# Fitting a nanobody to an archaeal cyclic nucleotide-binding domain

How does a binder cover exposed greasy side chains while satisfying the polar and charged groups scattered among them? That is the problem at this site on a cyclic nucleotide-binding domain-containing protein from a Candidatus Woesearchaeota archaeon, where strands, helices and loops meet. All structures and binding effects described here are computed, and none has been measured.

Target sequence: MQGLFEFIFEEPSERQLRQEIHKTILFNNLTSKELRLVSQKVSVRTFTKGQHVFFEGDAGSALYLILKGSIHIVWHSEGKIIPVTKLSQGMFFGELALVEDLPRSASAVVLEDATLAFLFRHDVEKLVHYHPKVGNKLLWNLSKVLARRLRAMNDRARRP

Starting nanobody: QVQLVESGGGLVQAGGSLRLSCGASGTTFTFDLMGWYRQASGKQRELVASIISDGSTTYADSVKGRFTISRDNAKNTVYLQMNSLKPEDTAVYYCKAARAFGSFAIAYWGQGTQVTVSS

Predicted complex (target, then binder):
């Protein structure tokens, strides 16, 4: 019975993972072969409502992509949890850990049962070293994300 | 520059009501977080209420059931309806807003508006 289910079912979790990864700005210019390579480096975990993905102050080591569900980014103040923003399917967070070694500036808490993909800094370093075409695309795309954020921060500081 | 401007403060008798507003200018984006803090003379600034764009709210225990926060995303404005006011609600009320970039966020503060509740 179990072998028959495996034979009948497409591999929807792996195909779905590659499809969701491909939709993001970080991976949208990768080929099918490159997406397969990246997905082999990605870990996937499920979370239930109320679980913490990470806490404010934790050492960051991974970028997260939301495959299903939703996350609140929260601050802690005077024993209260203060939601800052909601992140949903297709959004990513924690990407600064790929290029910096700074503590998390907020906690991430599961709002709706979620499936998250993890890409660790160590695995990105391996992609850059052993598969430079893929690594270069990823780093370039991350640089574009960071540039957009820097421009937005400059708008805060310099514009009326 | 992003500017947050509070309005609606003033003097009111205990048991009365006030409605605070905070409008944002100098921005082309909608804030993720908007909220209100207050600082009574000689005390630390404390959270009163906050709201994010999905409608999720947080209230200080001392104001639950009396204060209601709401927002108008199109106007980039946050409101605080303060009912059943008590003398201990006397403080300068500050508007706070934040824009998020994934799990990172930048906060902005208004200059504050005085609320005085007389007994």
């Amino acid at each position: 019975m179990q072998g028959l289910f495996e034979f009948i079912f497409e591999e929807p979790s792996e195909r779905q993972l590659r499809q969701e990864i491909h939709k993001t700005i970080l991976f949208n210019n990768l080929t099918s072969k490159e997406l397969r390579l990246v997905s082999q480096k990605v870990s996937v975990r499920t979370f239930t409502k109320g679980q913490h993905v990470f806490f404010e102050g934790d050492a960051g080591s991974a970028l997260y992509l939301i495959l299903k569900g939703s996350i609140h980014i929260v601050w802690h103040s005077e024993g209260k949890i203060i939601p800052v923003t909601k992140l949903s399917q297709g959004m990513f967070f924690g990407e600064l850990a790929l290029v910096e070694d700074l503590p998390r500036s907020a906690s991430a808490v599961v709002l709706e049962d979620a499936t998250l993909a993890f890409l660790f800094r160590h695995d990105v370093e391996k992609l850059v070293h052993y598969h430079p075409k893929v690594g270069n695309k990823l780093l370039w795309n991350l640089s574009k994300v960071l540039a957009r954020r820097l421009r937005a921060m400059n708008d805060r500081a310099r514009r009326p | 520059q992003v500017q947050l401007v509070e309005s609606g403060g003033g003097l009111v008798q205990a048991g009365g009501s006030l409605r605070l507003s905070c409008g944002a200018s100098g921005t082309t984006f909608t804030f993720d977080l908007m909220g209100w803090y207050r600082q009574a003379s000689g005390k630390q600034r404390e959270l009163v209420a906050s709201i994010i764009s999905d409608g999720s709210t947080t209230y200080a225990d001392s104001v639950k059931g009396r204060f209601t926060i709401s927002r108008d995303n199109a106007k980039n404005t946050v409101y605080l309806q303060m009912n059943s006011l008590k003398p201990e609600d006397t403080a300068v009320y500050y508007c706070k807003a934040a824009r998020a970039f994934g799990s990172f966020a930048i906060a902005y503060w208004g200059q504050g508006t005085q609320v005085t509740v007389s007994s």

Numbering runs sequentially along each chain rather than following an antibody scheme. Each mutant is made from, and compared with, the best design so far, called the template. Mutations are always in the nanobody.

## 1. Phe101 to Leu

What happens when this CDR3 aromatic becomes a smaller, branched side chain?

Prediction: The mutant is predicted to bind worse and is set aside. Phe101 rests against the target's helical residues Arg149 and Ala152. Leucine stays on Arg149 and adds a hydrogen bond to it through its own backbone, but loses Ala152. The broader ring probably covers this helix better.

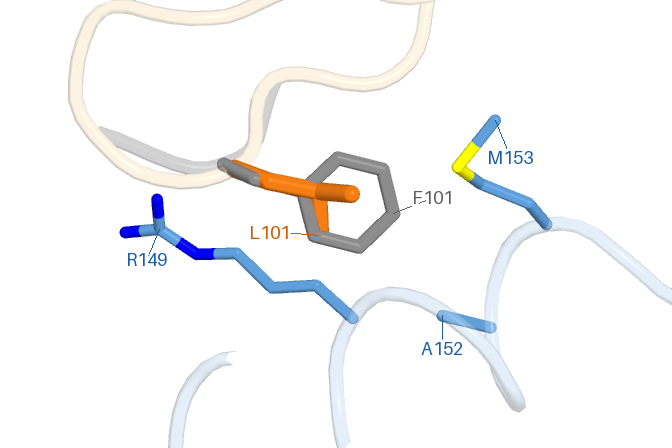
Phe101 to Leu beside Arg149, Ala152 and Met153, with the old side chain gray, the new one orange and target residues blue. Throughout, dashed lines are the polar contacts of just the one model drawn; the text counts only contacts that most of the models share.

## 2. Arg99 to Tyr

How does the design respond to trading a CDR3 charge for a ring?

Prediction: Predicted binding is weaker, so Arg99 stays. The arginine only grazes the target's Ala152, whereas tyrosine lies against Arg156. The nanobody's Phe29 and Phe101 also reach Arg156, but Phe101 leaves Arg149 and Asp32 loses its hydrogen bond to the target's Thr85. These losses may outweigh the new packing.

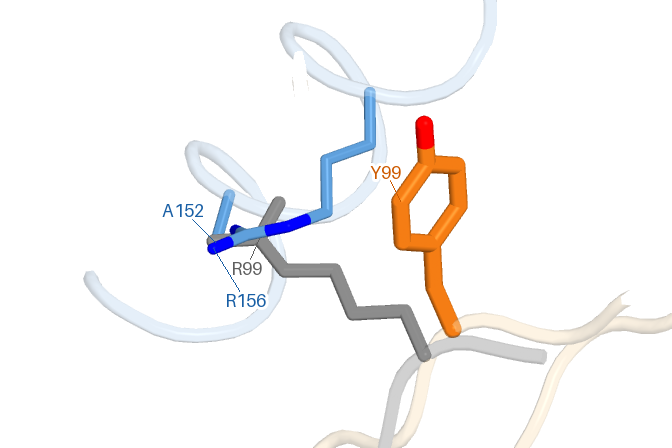
Arg99 to Tyr, with the target's Ala152 and Arg156.

## 3. Gly26 to Tyr

What does a large side chain do at the start of CDR1?

Prediction: The mutant scores about level with the template and is not kept. Glycine has no steady contact, while tyrosine meets Arg159 near the target's C-terminus. Chain ends are often mobile, which could make this contact worth little.

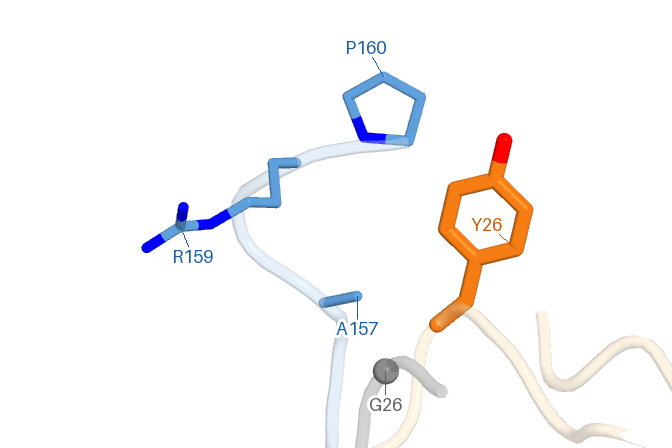
Gly26 to Tyr, with the target's Ala157, Arg159 and Pro160.

## 4. Phe104 to Tyr

What is the effect of adding a hydroxyl to this CDR3 ring?

Prediction: Predicted affinity is essentially unchanged, and Phe104 remains. Phenylalanine sits against the target's Met153, while tyrosine merely brushes Ser105. The nanobody's Phe101 picks up Met153 and Arg99 hydrogen-bonds to the target's Ala152 backbone, so neighbours may be compensating.

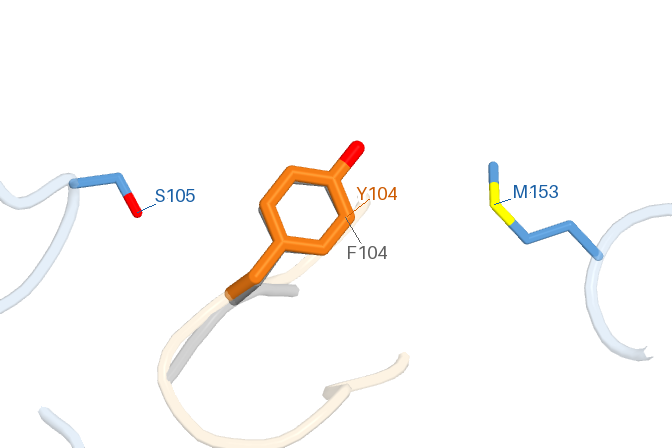
Phe104 to Tyr, with the target's Ser105 and Met153.

## 5. Tyr108 to Ile

What follows from replacing the aromatic at the end of CDR3?

Prediction: The modelled interface holds about steady, and the template stands. Tyr108 leans on the target's Arg156, whereas isoleucine finds no lasting partner. The nanobody's Phe101 again gains Met153. Either the tyrosine contact matters little or that gain offsets it.

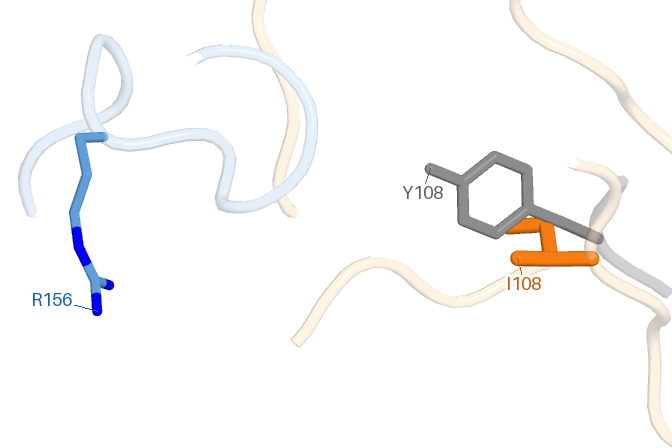
Tyr108 to Ile, with the target's Arg156.

## 6. Asp32 to Gly

How does the nanobody fare without this CDR1 side chain?

Prediction: It scores far below the template, which keeps Asp32. The aspartate nestles against the target's strand residue Thr85 and hydrogen-bonds to it. With glycine, no reliable binding arrangement emerges. Losing that polar anchor is a plausible cause, though added loop flexibility could contribute.

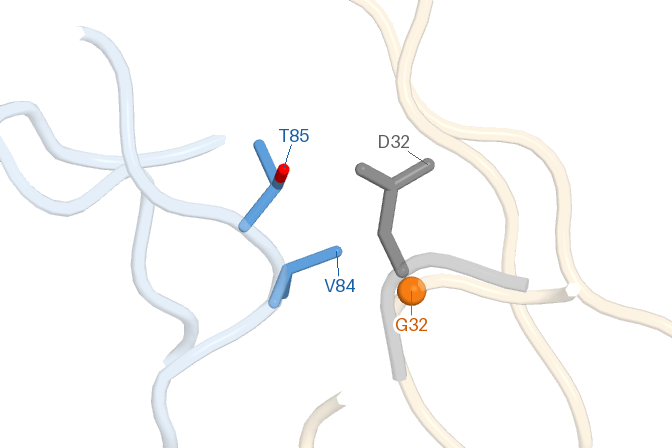
Asp32 to Gly, with the target's Val84 and Thr85.

## 7. Leu33 to Phe

What happens when the next CDR1 residue becomes aromatic?

Prediction: The modelled interface improves, and this mutant becomes the template. Leucine touches the target's Trp75 and Val84; phenylalanine keeps both and extends to Ile82. The larger ring appears to cover this hydrophobic strand surface more fully. In CDR3, Ala105 loses the target's Trp75 while Ile106 gains Ala152.

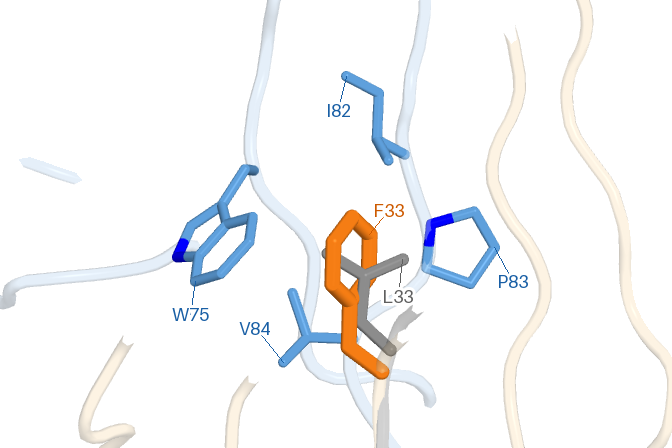
Leu33 to Phe, with the target's Trp75, Ile82, Pro83 and Val84.

## 8. Ser103 to Tyr

How does a bulky aromatic perform in the middle of CDR3?

Prediction: Predicted affinity is lower, so the mutation is dropped. Serine fits against the target's Ile73 and Phe93 and hydrogen-bonds to the Gly94 backbone. Tyrosine spreads further, onto Phe54, Gly94 and Arg104, but forfeits that bond. The backbone hydrogen bond from the nanobody's Ala107 to the target's Arg156 also disappears. Extra bulk seems a poor exchange for a well-placed polar group.

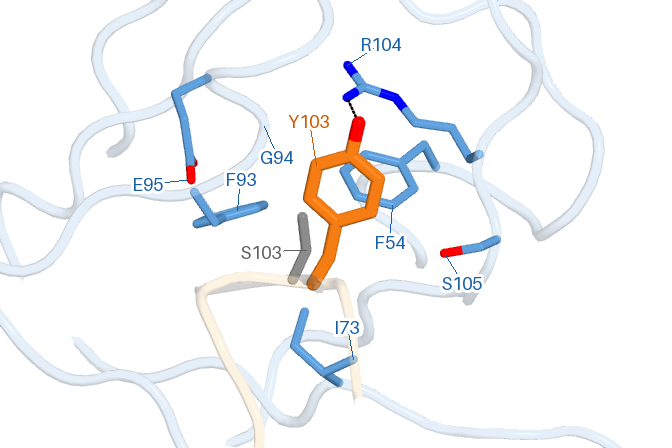
Ser103 to Tyr, with target residues including Phe54, Ile73, Phe93, Gly94 and Arg104.

## 9. Ser103 to Asp

What about a negative charge at the same position?

Prediction: This mutant is predicted to bind better and becomes the template, carrying Phe33 and Asp103. Aspartate preserves serine's contacts with the target's Ile73, Phe93 and Gly94 backbone, reaches Phe54, and forms a salt bridge with Arg104. That pairing apparently outweighs the like charge of the target's nearby Glu95. The nanobody's Ala107 loses its bond to Arg156 here too, so that loss alone is unlikely to explain tyrosine's result.

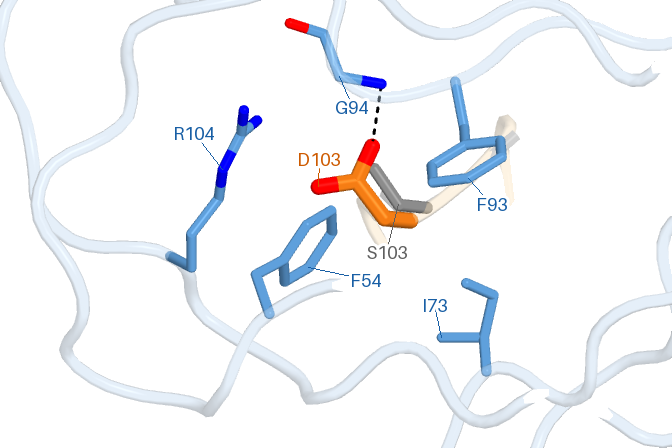
Ser103 to Asp, with the target's Phe54, Ile73, Phe93, Gly94 and Arg104.

## 10. Phe33 to Leu

With Asp103 in place, what does restoring the original leucine do?

Prediction: The modelled interface deteriorates, and Phe33 is retained. Phenylalanine spans the target's Trp75, Ile82 and Val84, while leucine now holds only Trp75. The nanobody's Ala105 regains Trp75 and Thr58 hydrogen-bonds to the target's Ile81 backbone, evidently without making up the difference. The predictions favor the ring in both backgrounds.

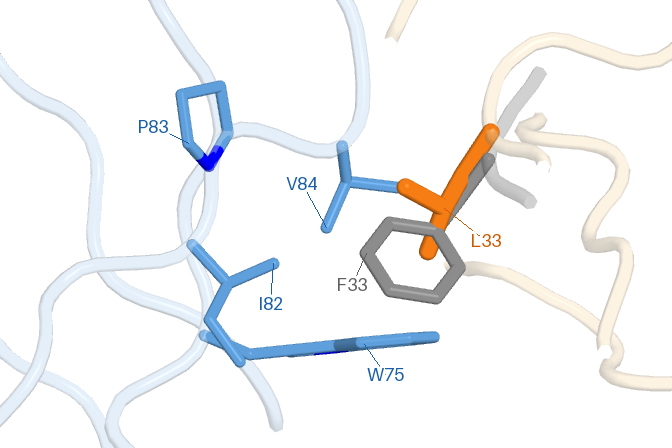
Phe33 to Leu, with the target's Trp75, Ile82, Pro83 and Val84.

## 11. Lys96 to Gly

What results from removing the long side chain at the base of CDR3?

Prediction: Predicted binding is much weaker, so Lys96 stays. Lysine lies against the target's Trp75, a pairing that suits its hydrocarbon stem and positive tip. Glycine makes no steady contact, and the nanobody adopts a different pose. The lysine may both grip the indole ring and support the loop.

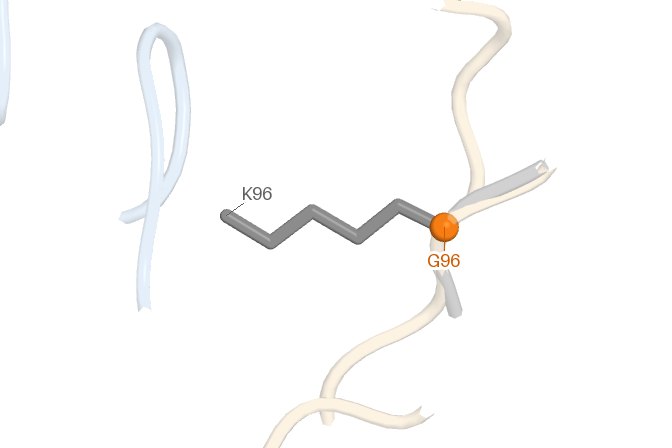
Lys96 to Gly, with the old binder laid onto the new pose and no target residue close enough to draw.

## 12. Asp32 to Ile

How does a hydrophobic residue of similar size compare with this CDR1 aspartate?

Prediction: Predicted affinity is far lower, and the mutant is discarded. Isoleucine touches the target's Val84 and Thr85 but cannot supply aspartate's hydrogen bond. In CDR2, Ile52 slips off the target's His72 and Thr85, and Asp54 loses its bond to His72, while CDR3 makes new contacts elsewhere. Together with the glycine mutant, this suggests that the bond to Thr85 helps align the interface.

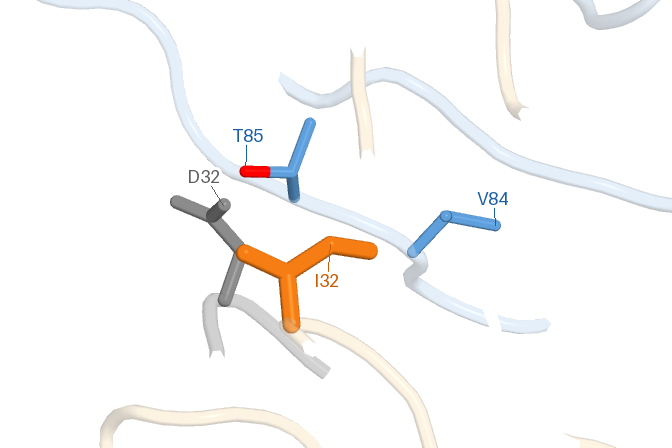
Asp32 to Ile, with the target's Val84 and Thr85.

## 13. Tyr59 to Leu

What changes when this CDR2 aromatic becomes aliphatic?

Prediction: Predicted binding is much the same, and Tyr59 stays. Both side chains only skim the target's Lys80, so there is probably little interaction to gain or lose.

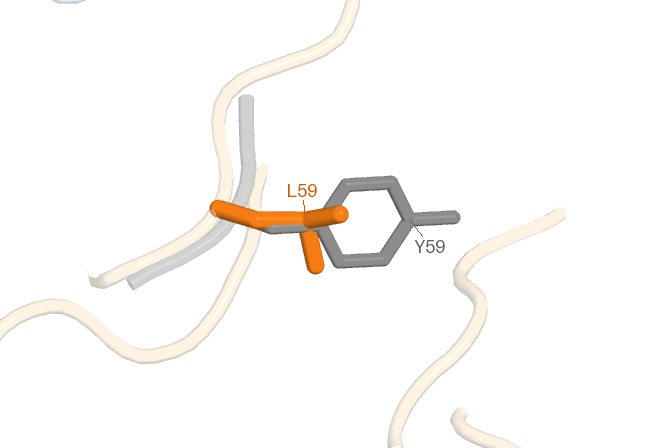
Tyr59 to Leu, with no target residue close enough to draw.

## 14. Gly26 to Leu

How does a branched hydrophobe do at the start of CDR1?

Prediction: The mutant scores on a par with the template, which is unchanged. In this background glycine has fleeting contacts with the target's Asp155, Arg156 and Ala157, and leucine has equally faint ones with Asp155 and Arg159. As with tyrosine, the position seems too peripheral to matter much.

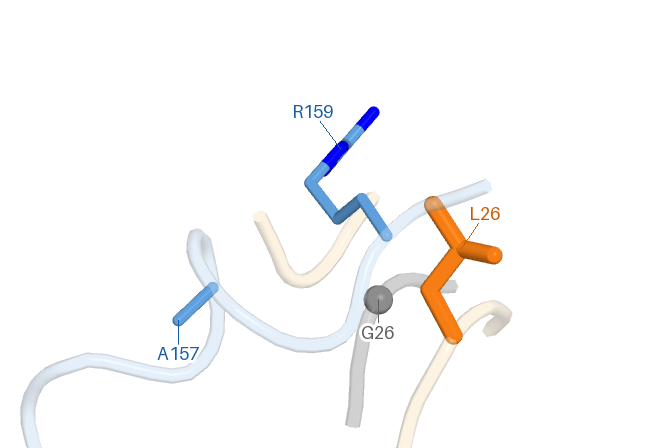
Gly26 to Leu, with the target's Ala157 and Arg159.

## 15. Ile52 to Tyr

What happens when this CDR2 hydrophobe grows into an aromatic?

Prediction: The mutant is predicted to bind far worse and is not carried forward. Isoleucine sits among the target's His72, Pro83, Val84 and Thr85. With tyrosine, the complex has no dependable modelled arrangement. The long, rigid ring may not fit where the nanobody lies so close to the strands.

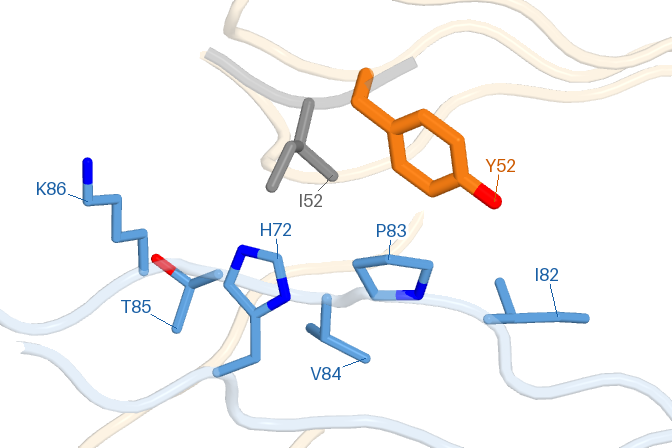
Ile52 to Tyr, with target residues including His72, Pro83, Val84 and Thr85.

## 16. Thr27 to Gln

What does a longer polar side chain do here in CDR1?

Prediction: Predicted affinity shows no clear shift, so Thr27 remains. Threonine scarcely reaches the target's Ala157, and glutamine has no persistent contact. Both probably face mostly solvent.

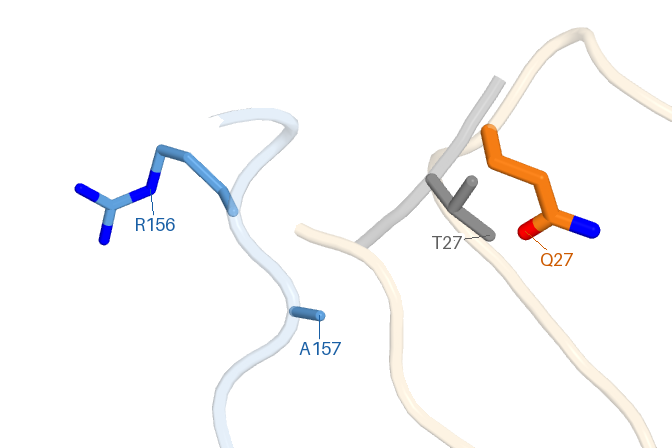
Thr27 to Gln, with the target's Arg156 and Ala157.

## The final design

The best design carries Leu33 to Phe and Ser103 to Asp. It is predicted to bind far better than the starting nanobody, with a confidently modelled interface.

Final sequence: QVQLVESGGGLVQAGGSLRLSCGASGTTFTFDFMGWYRQASGKQRELVASIISDGSTTYADSVKGRFTISRDNAKNTVYLQMNSLKPEDTAVYYCKAARAFGDFAIAYWGQGTQVTVSS

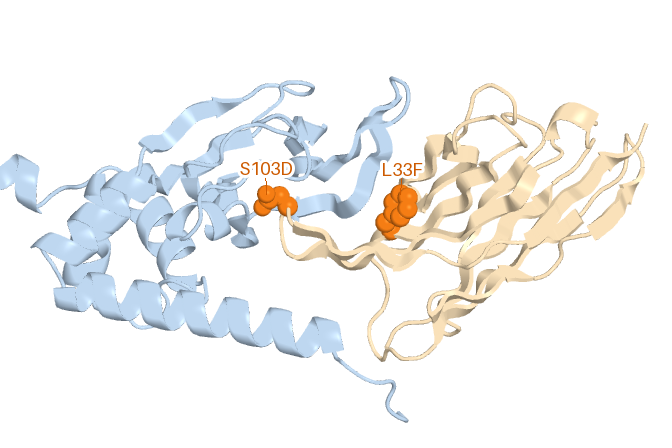
The whole final complex, with the target pale blue, the nanobody pale orange and the side chains that differ from the start as orange spheres.

## What this target wants from a binder

On the target's strands, the predictions favor an aromatic at nanobody position 33 to span Trp75, Ile82 and Val84, with Lys96 also against Trp75. They favor the compact Ile52 beside His72 and Pro83, and a hydrogen-bonding Asp32 facing Thr85. The nanobody's Asp54 and Asp61 pair with the target's His72 and Lys80, though neither is tested by mutation.

In CDR3, the predictions favor a small acidic residue at 103 that bonds to the target's Gly94 backbone and pairs with Arg104. They also prefer phenylalanine over leucine at 101, against the target's Arg149 and Ala152.

The changes to avoid, by these predictions, are tyrosine at 52, 99 or 103, glycine at 32 or 96, and a hydrophobe in place of Asp32. The substitutions tried at 26, 27, 59, 104 and 108 make little predicted difference. Added bulk appears to pay where it extends a hydrophobic patch, but not where it displaces a well-placed hydrogen bond.